Engineer: The target is a bacterial transthyretin/hydroxyisourate hydrolase domain-containing protein.

Target sequence: MAKFSSHLLNGSDGTHASNVKVKIYQIQSSKLKKLFLNTKTDGNGRITQHFNLSKKDCKCDYEMICDIKRYFKKKKIVREIVIKFKMTDNKKSYHLPIIISPNSYTVWWSK

Starting minibinder: MPRLTLDEALRVAVRVIARAGAGEADPDEMEILRQLLKDAAESGREFSRDQQDLLDGARAILGQ

Computed backbone of the complex, before any changes:
Amino acid sequence: MAKFSSHLLNGSDGTHASNVKVKIYQIQSSKLKKLFLNTKTDGNGRITQHFNLSKKDCKCDYEMICDIKRYFKKKKIVREIVIKFKMTDNKKSYHLPIIISPNSYTVWWSK
Amino acid sequence: MPRLTLDEALRVAVRVIARAGAGEADPDEMEILRQLLKDAAESGREFSRDQQDLLDGARAILGQ
């Protein structure tokens, strides 16, 4: 099975960004998307999910949506972070850590 | 000149990576990331998932 994971961290204080709402959609067309994951980051700021991807699923685009609009006390203009990605191999792991800060975010990914 | 230990560098790495990604890190902060990667590579030790995420982030910032 493919393994998807992320790790959200607070760039201001170095803590885990827990209880952040995260969704993953499979993009099926320009007008149609299917919900693949709807969860929150755990106490360690982490999400882990396994998917059994068909060959058709491995050709799709995916988007992860992190809802940060309520994470910082002072409201900020960036309310959601959206990362588009692919999972082309049902036997691989996909890991996308994100640092969120009040006025910026930093994302990197596994090789 | 004072230099962070490997564990001290790991403890500040989240904030330094965040500042570097925002274009706000000064040369000393960028050097923290370079030294972190050098010390980690030379240590021979195993790192936790959290620590490995930070090492990977430092590499991405430095284009390594």
């Amino acid at each position: 099975m493919a393994k998807f994971s992320s790790h959200l961290l607070n760039g201001s204080d170095g803590t885990h960004a827990s209880n952040v709402k995260v969704k993953i959609y499979q993009i099926q067309s320009s007008k149609l998307k299917k919900l693949f994951l709807n969860t929150k980051t755990d106490g360690n700021g982490r999400i882990t999910q396994h998917f059994n991807l068909s060959k058709k699923d491995c050709k799709c685009d995916y988007e992860m949506i992190c809802d940060i609009k309520r994470y910082f006390k002072k409201k900020k203009i960036v309310r959601e972070i959206v990362i588009k990605f692919k999972m082309t191999d049902n036997k691989k792991s996909y890991h996308l850590p994100i640092i969120i800060s009040p006025n910026s975010y930093t994302v990197w990914w596994s090789k | 000149m004072p230099r962070l230990t490997l564990d001290e560098a790991l403890r500040v790495a989240v904030r330094v990576i965040a500042r570097a990604g925002a274009g706000e890190a000064d040369p000393d902060e960028m050097e923290i990331l370079r030294q972190l990667l050098k010390d980690a590579a030379e240590s021979g030790r195993e790192f936790s998932r959290d620590q490995q995420d930070l090492l990977d982030g430092a590499r991405a910032i430095l284009g390594q």

Analyst: Every structure and outcome here is a computed prediction, with nothing measured in an assay.

Engineer: The first variant of the binder is I17→T + G57→L. I17, on helix 1, packs against the target's I99 and W108, while G57, on helix 3, just grazes W108. What happens?

Analyst: Predicted binding is much weaker, and the starting design stays. No reliable pose emerges. Threonine may weaken a hydrophobic contact, or leucine may not fit where glycine sat, but the pair doesn't separate these effects.

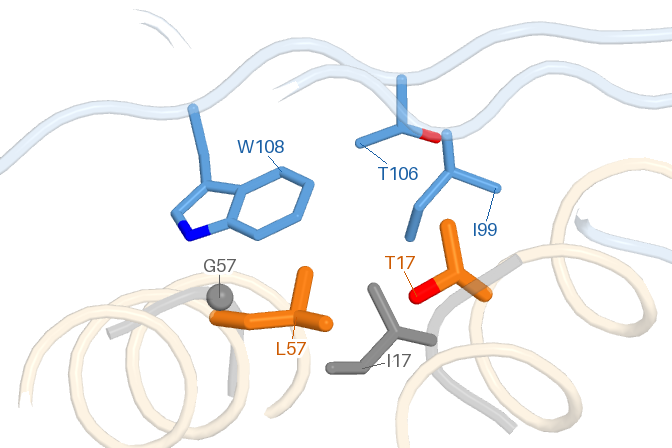
I17→T + G57→L near target I99, T106 and W108, with old side chains in gray, new ones in orange and target residues in blue. Throughout, dashed lines are the polar contacts of just the one model drawn; the text goes by what most predictions agree on, which may be fewer bonds.

Engineer: What about V12→A + D26→T? Binder V12 is on helix 1 and D26 is in a loop, neither in steady contact with the target.

Analyst: Predicted binding is essentially unchanged, so neither edit is kept. The new residues also make no lasting contact, which may be why they matter so little.

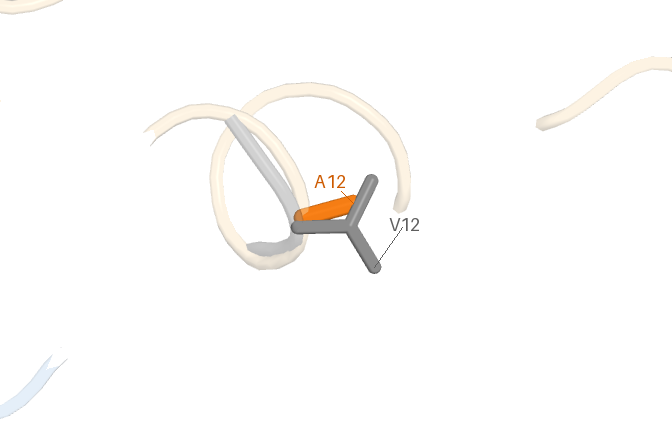
The binder's V12→A edit, with no target residue close enough to draw.

Engineer: And D26→S + L55→I? Like D26, the binder's L55 on helix 3 has no stable target contact.

Analyst: This variant ranks higher and becomes the best design so far, carrying both edits forward. Neither S26 nor I55 engages the target, so the contacts don't explain the gain.

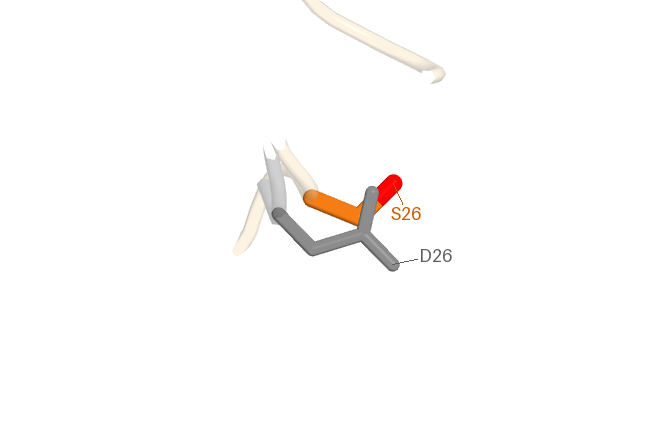
The binder's D26→S edit, with no target residue within drawing range.

Engineer: Next is G21→S + D50→K. G21, on helix 1, brushes target T106. D50, on helix 3, rests against target H7 and forms a salt bridge with target R46.

Analyst: Predicted affinity decreases, and both edits are dropped. S21 gains a hydrogen bond to T106, and K50 lies against target H7 and H16, but the salt bridge is gone. Binder D53 now touches target P97 while losing its own bonds to H7 and R46, and binder A60 leaves target W108. Putting a positive charge near R46 plausibly costs more than the serine offers.

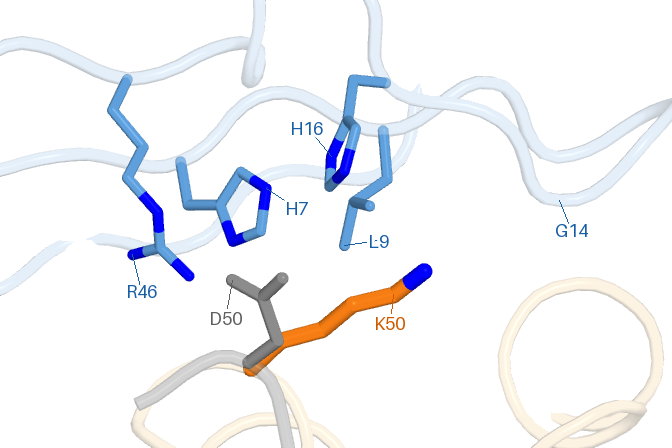
D50→K beside target H7, L9, G14, H16 and R46.

Engineer: How does I17→V + A18→S fare? On helix 1, I17 contacts target I99 and W108, and A18 sits against target G11.

Analyst: It ranks far lower and is set aside. V17 keeps the same partners, while S18 trades G11 for target I99 and a hydrogen bond to target S101. Binder D50 gains a hydrogen bond to target H16, and binder R15 loses target S12. Perhaps the new polar contacts can't make up for poorer hydrophobic packing, though either edit could be responsible.

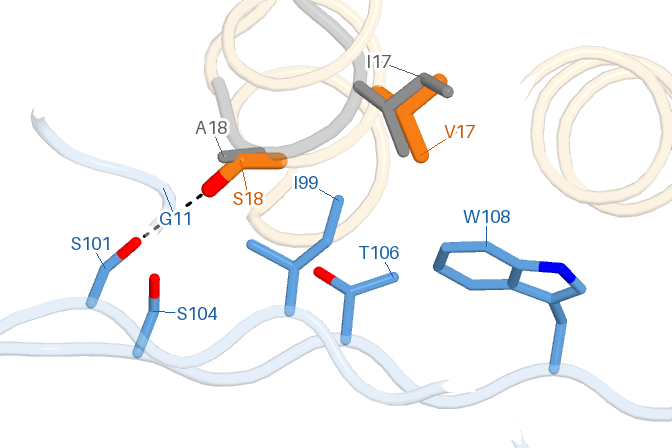
I17→V + A18→S among target G11, I99, S101, S104, T106 and W108.

Engineer: Then E24→Q + K38→R, in a binder loop and helix 2 respectively. Neither original residue touches the target consistently.

Analyst: Predicted binding is improved, and both edits join the best design so far. Q24 and R38 make no steady target contact either. The pair removes a negative charge, but nothing at the interface accounts for the result.

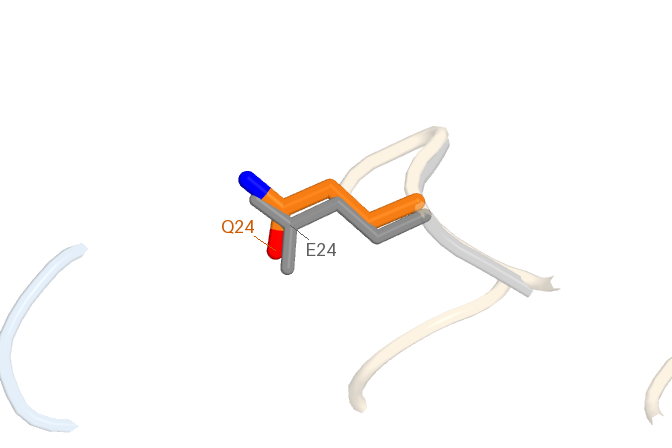
The binder's E24→Q edit, with no target residue near enough to show.

Engineer: What does R15→T + G57→L do? R15, on helix 1, lies against the target's loop residues S12 and D13, and G57 skims target W108.

Analyst: It is expected to reduce affinity sharply, so it isn't kept. The binder can no longer be placed with confidence. Both variants containing L57 behave this way, which suggests crowding near W108, although losing the arginine may also matter.

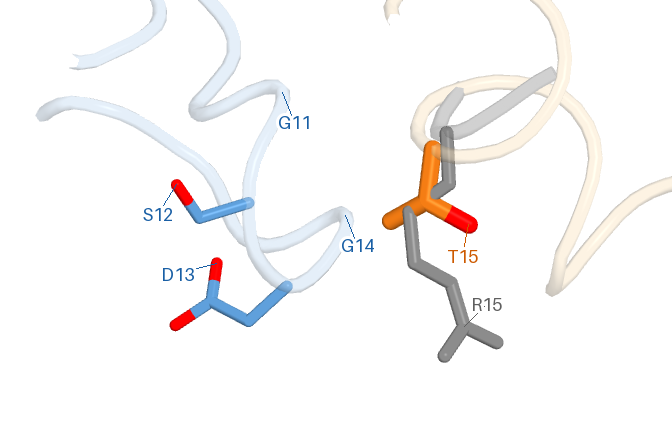
R15→T beside target G11, S12, D13 and G14.

Engineer: How about A60→I alone? That alanine on helix 3 packs against target W108.

Analyst: Predicted binding is much weaker, and alanine stays. I60 still meets W108, but contacts shift along the helix. Binder D53 loses its hydrogen bond to target H7 and gains one to target S110. Binder D50 switches from packing against H7 to hydrogen bonding with it, and binder R49 moves from target R46 to target H95. The larger, branched side chain probably nudges helix 3 out of position.

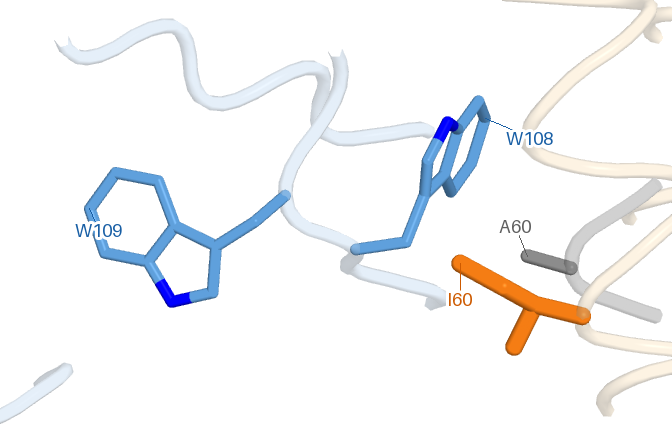
A60→I next to target W108 and W109.

Engineer: Now D53→W, on helix 3. The aspartate hydrogen bonds to target H7 and H95, packs against H95, forms a salt bridge with target R46 and has a backbone hydrogen bond with target W108.

Analyst: The variant ranks lower and is not adopted. W53 keeps the backbone bond and spreads over target L9, P97, I99 and W108, but the aspartate's other bonds vanish. Binder I17, D50 and A60 also lose their packing against I99, H7 and W108 respectively. The added hydrophobic surface seems a poor trade for that polar network.

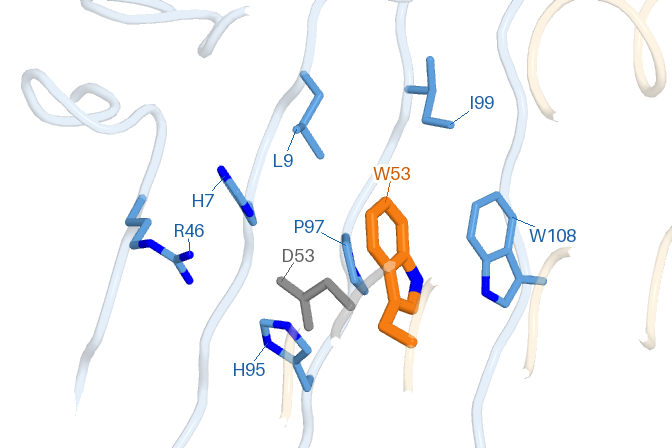
D53→W surrounded by target H7, L9, R46, H95, P97, I99 and W108.

Engineer: What about D50→P, replacing the aspartate that touches target H7 and pairs with target R46?

Analyst: Predicted affinity decreases steeply, so D50 remains. Proline contacts both H7 and R46 but can't form a salt bridge. Touching the arginine is apparently no substitute for pairing with its charge, and proline may also constrain the backbone unfavorably here.

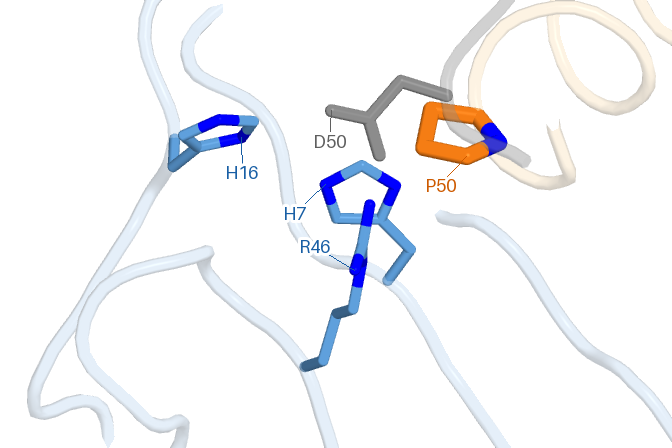
D50→P near target H7, H16 and R46.

Engineer: And D53→H? Again, that aspartate bonds with target H7, R46, H95 and W108.

Analyst: Predicted binding is greatly reduced, and the edit is discarded. H53 retains the H95 contacts and the backbone bond with W108, but loses the H7 hydrogen bond and the R46 salt bridge. Binder A60 also comes off W108. A polar side chain evidently isn't enough, and the site likely needs a compact, negatively charged one.

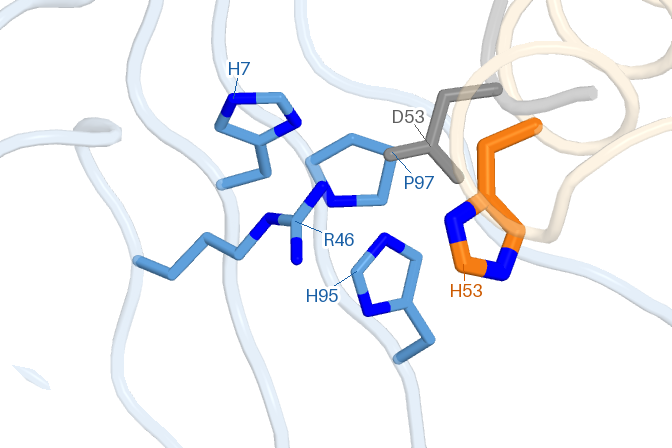
D53→H with target H7, R46, H95 and P97.

Engineer: Next comes R49→P, early in helix 3. In the best design so far, R49 sits close to target R46, which is also positive.

Analyst: Predicted binding is much stronger, making this the best design so far. P49 has a backbone hydrogen bond with R46. Removing the repulsion probably helps, and proline is often tolerated near the start of a helix, where its missing amide hydrogen costs little. Unlike proline at position 50, it sacrifices no salt bridge.

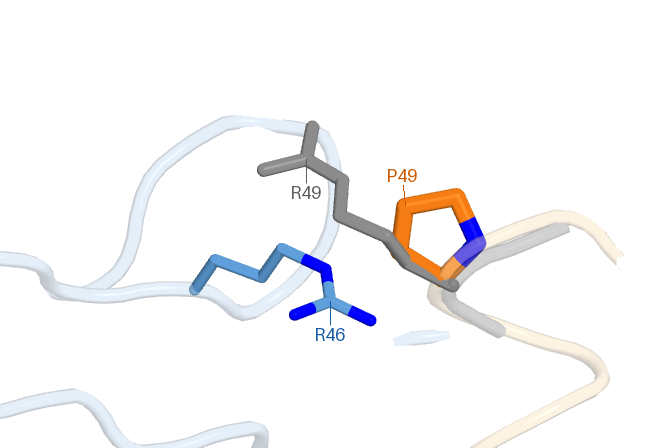
R49→P beside target R46.

Engineer: With P49 in place, what does A18→G + D50→L give? A18 touches target G11, and D50 has its contacts with target H7 and R46.

Analyst: A far lower ranking, so neither edit is retained. G18 only grazes target I99, S104 and T106, and L50 lies against target H7 and L9 without a salt bridge. Binder P49 loses its bond with R46, and binder D53 its bonds with H7 and R46. Leucine may unsettle the whole polar cluster, while glycine could loosen helix 1.

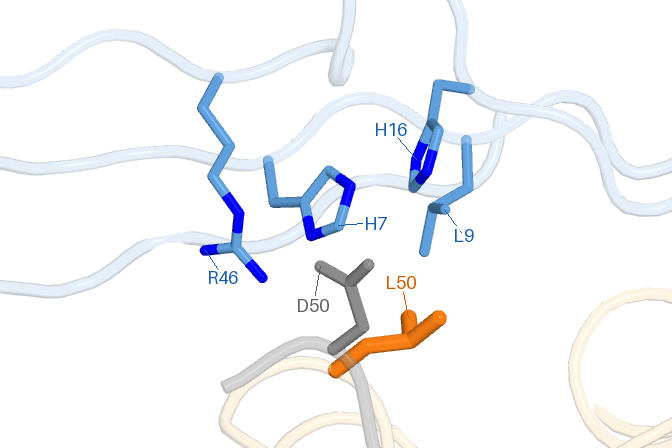
D50→L near target H7, L9, H16 and R46.

Engineer: Consider D53→T + G57→R. D53 links to target H7, R46, H95 and W108, while G57 scarcely reaches W108.

Analyst: Predicted affinity falls a long way, and the pair is rejected. There is no dependable pose to inspect. Threonine lacks the charge to pair with R46, and arginine adds bulk near W108, so either could be the cause.

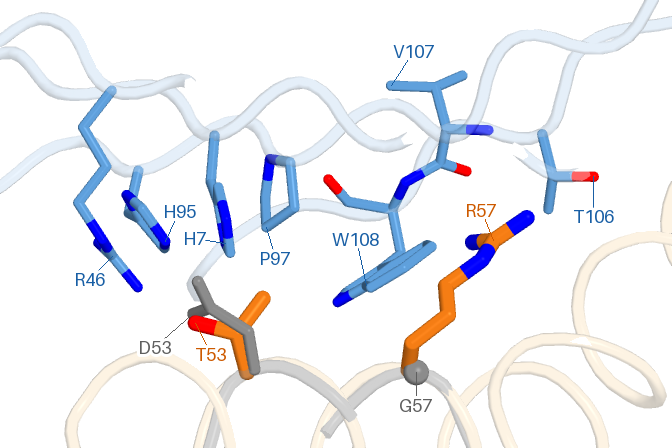
D53→T + G57→R laid onto the earlier design's pose, with target H7, R46, H95, P97, T106, V107 and W108.

Engineer: What of D50→N + G57→N? These replace the aspartate at target H7 and R46 and the glycine beside target W108.

Analyst: This one also ranks far below the best design so far, which stands. The prediction settles on no trustworthy arrangement. Asparagine resembles aspartate in shape but is neutral, so it would forfeit the salt bridge, and even its modest size may be too much at position 57.

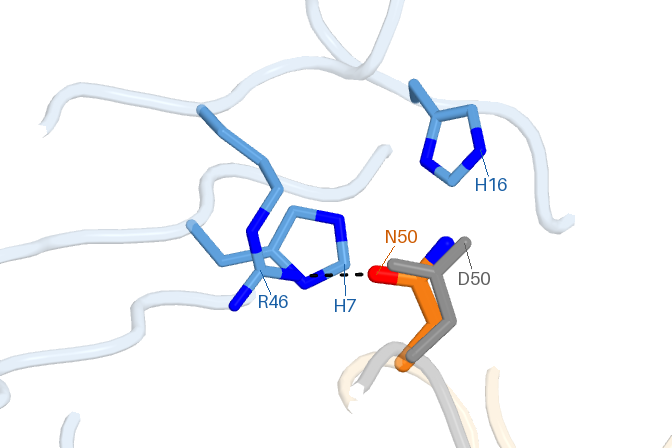
D50→N alongside target H7, H16 and R46.

Engineer: And G57→Y + I61→W? Both are on helix 3, with G57 lightly touching target W108 and I61 lightly touching target T106.

Analyst: The pair is expected to reduce affinity greatly and is left out. No convincing complex is predicted. These aromatic rings may need more room than exists, since a light contact doesn't necessarily mean there is a pocket to fill.

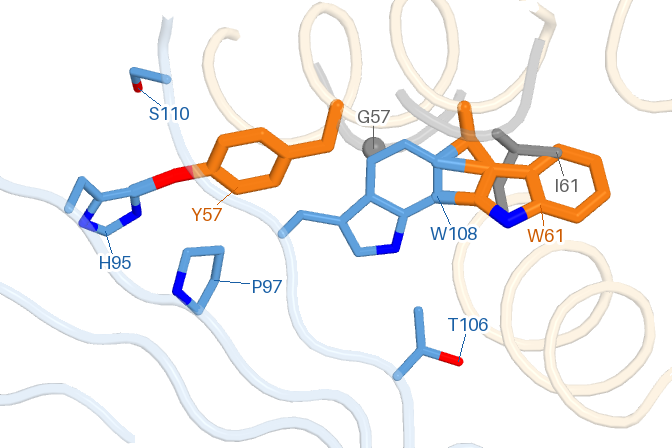
G57→Y + I61→W with target H95, P97, T106, W108 and S110.

Engineer: How does A22→Q + D50→E compare? A22, on helix 1, just reaches target S104, and D50 meets target H7 and pairs with target R46.

Analyst: Predicted binding is far weaker, and neither edit is kept. Q22 packs against S104 and hydrogen bonds to it. E50 still touches H7 but loses the salt bridge despite keeping its charge. The longer side chain may misplace the carboxylate, although a cost from Q22 can't be excluded.

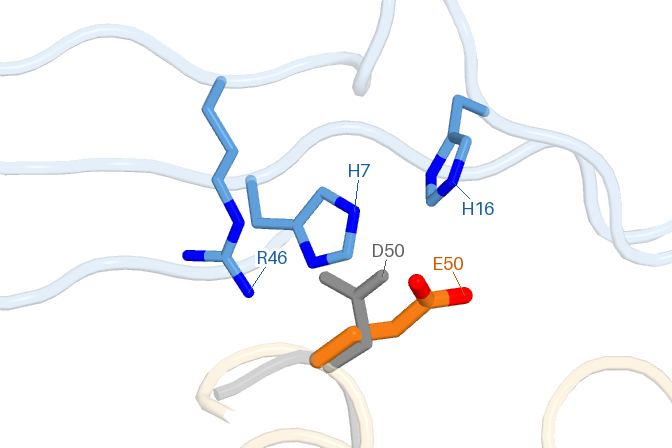
D50→E close to target H7, H16 and R46.

Engineer: Which design is best overall?

Analyst: The one carrying E24→Q + D26→S + K38→R + R49→P + L55→I. It ranks far above the start, and its interface is confidently predicted.

Final sequence: MPRLTLDEALRVAVRVIARAGAGQASPDEMEILRQLLRDAAESGREFSPDQQDLIDGARAILGQ

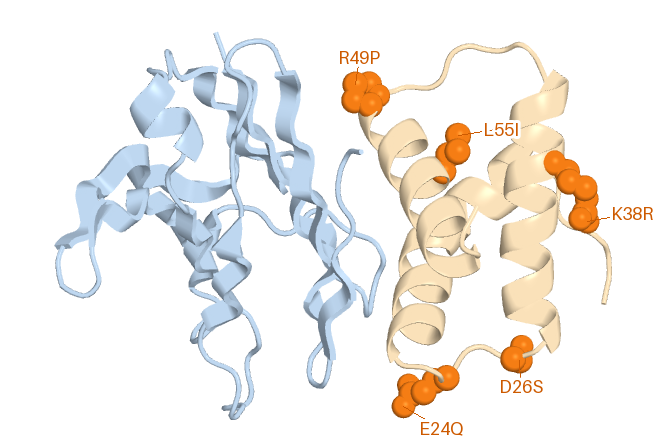
The whole final complex, with the target in pale blue, the binder in pale orange and side chains that differ from the start as orange spheres.

Engineer: So what does this target want from a binder?

Analyst: The predictions favor aspartates at binder positions 50 and 53. Both pair with target R46, while D50 packs against target H7 and D53 hydrogen bonds to target H7, H95 and, through backbone, W108. Every variant replacing either ranks lower. At binder position 49, they favor proline over arginine, probably in part because it removes a positive charge beside R46.

The rest of the modelled interface is mostly close packing. Binder V14 meets target L9, G14 and I99, binder I17 meets target I99 and W108, and binder R15 lies along target S12 and D13. The binder's small A18 and A60 fit against target G11 and W108 respectively. Among these, only alanine at 60 is supported by a single-edit comparison, and V14 is never varied.

The predictions argue against adding bulk on helix 3 near target W108. Every variant replacing binder G57 loses a reliable pose, though always alongside another edit, so glycine is the safer choice. They also disfavor giving up the salt bridges to R46, even when a variant gains hydrogen bonds or hydrophobic contacts elsewhere.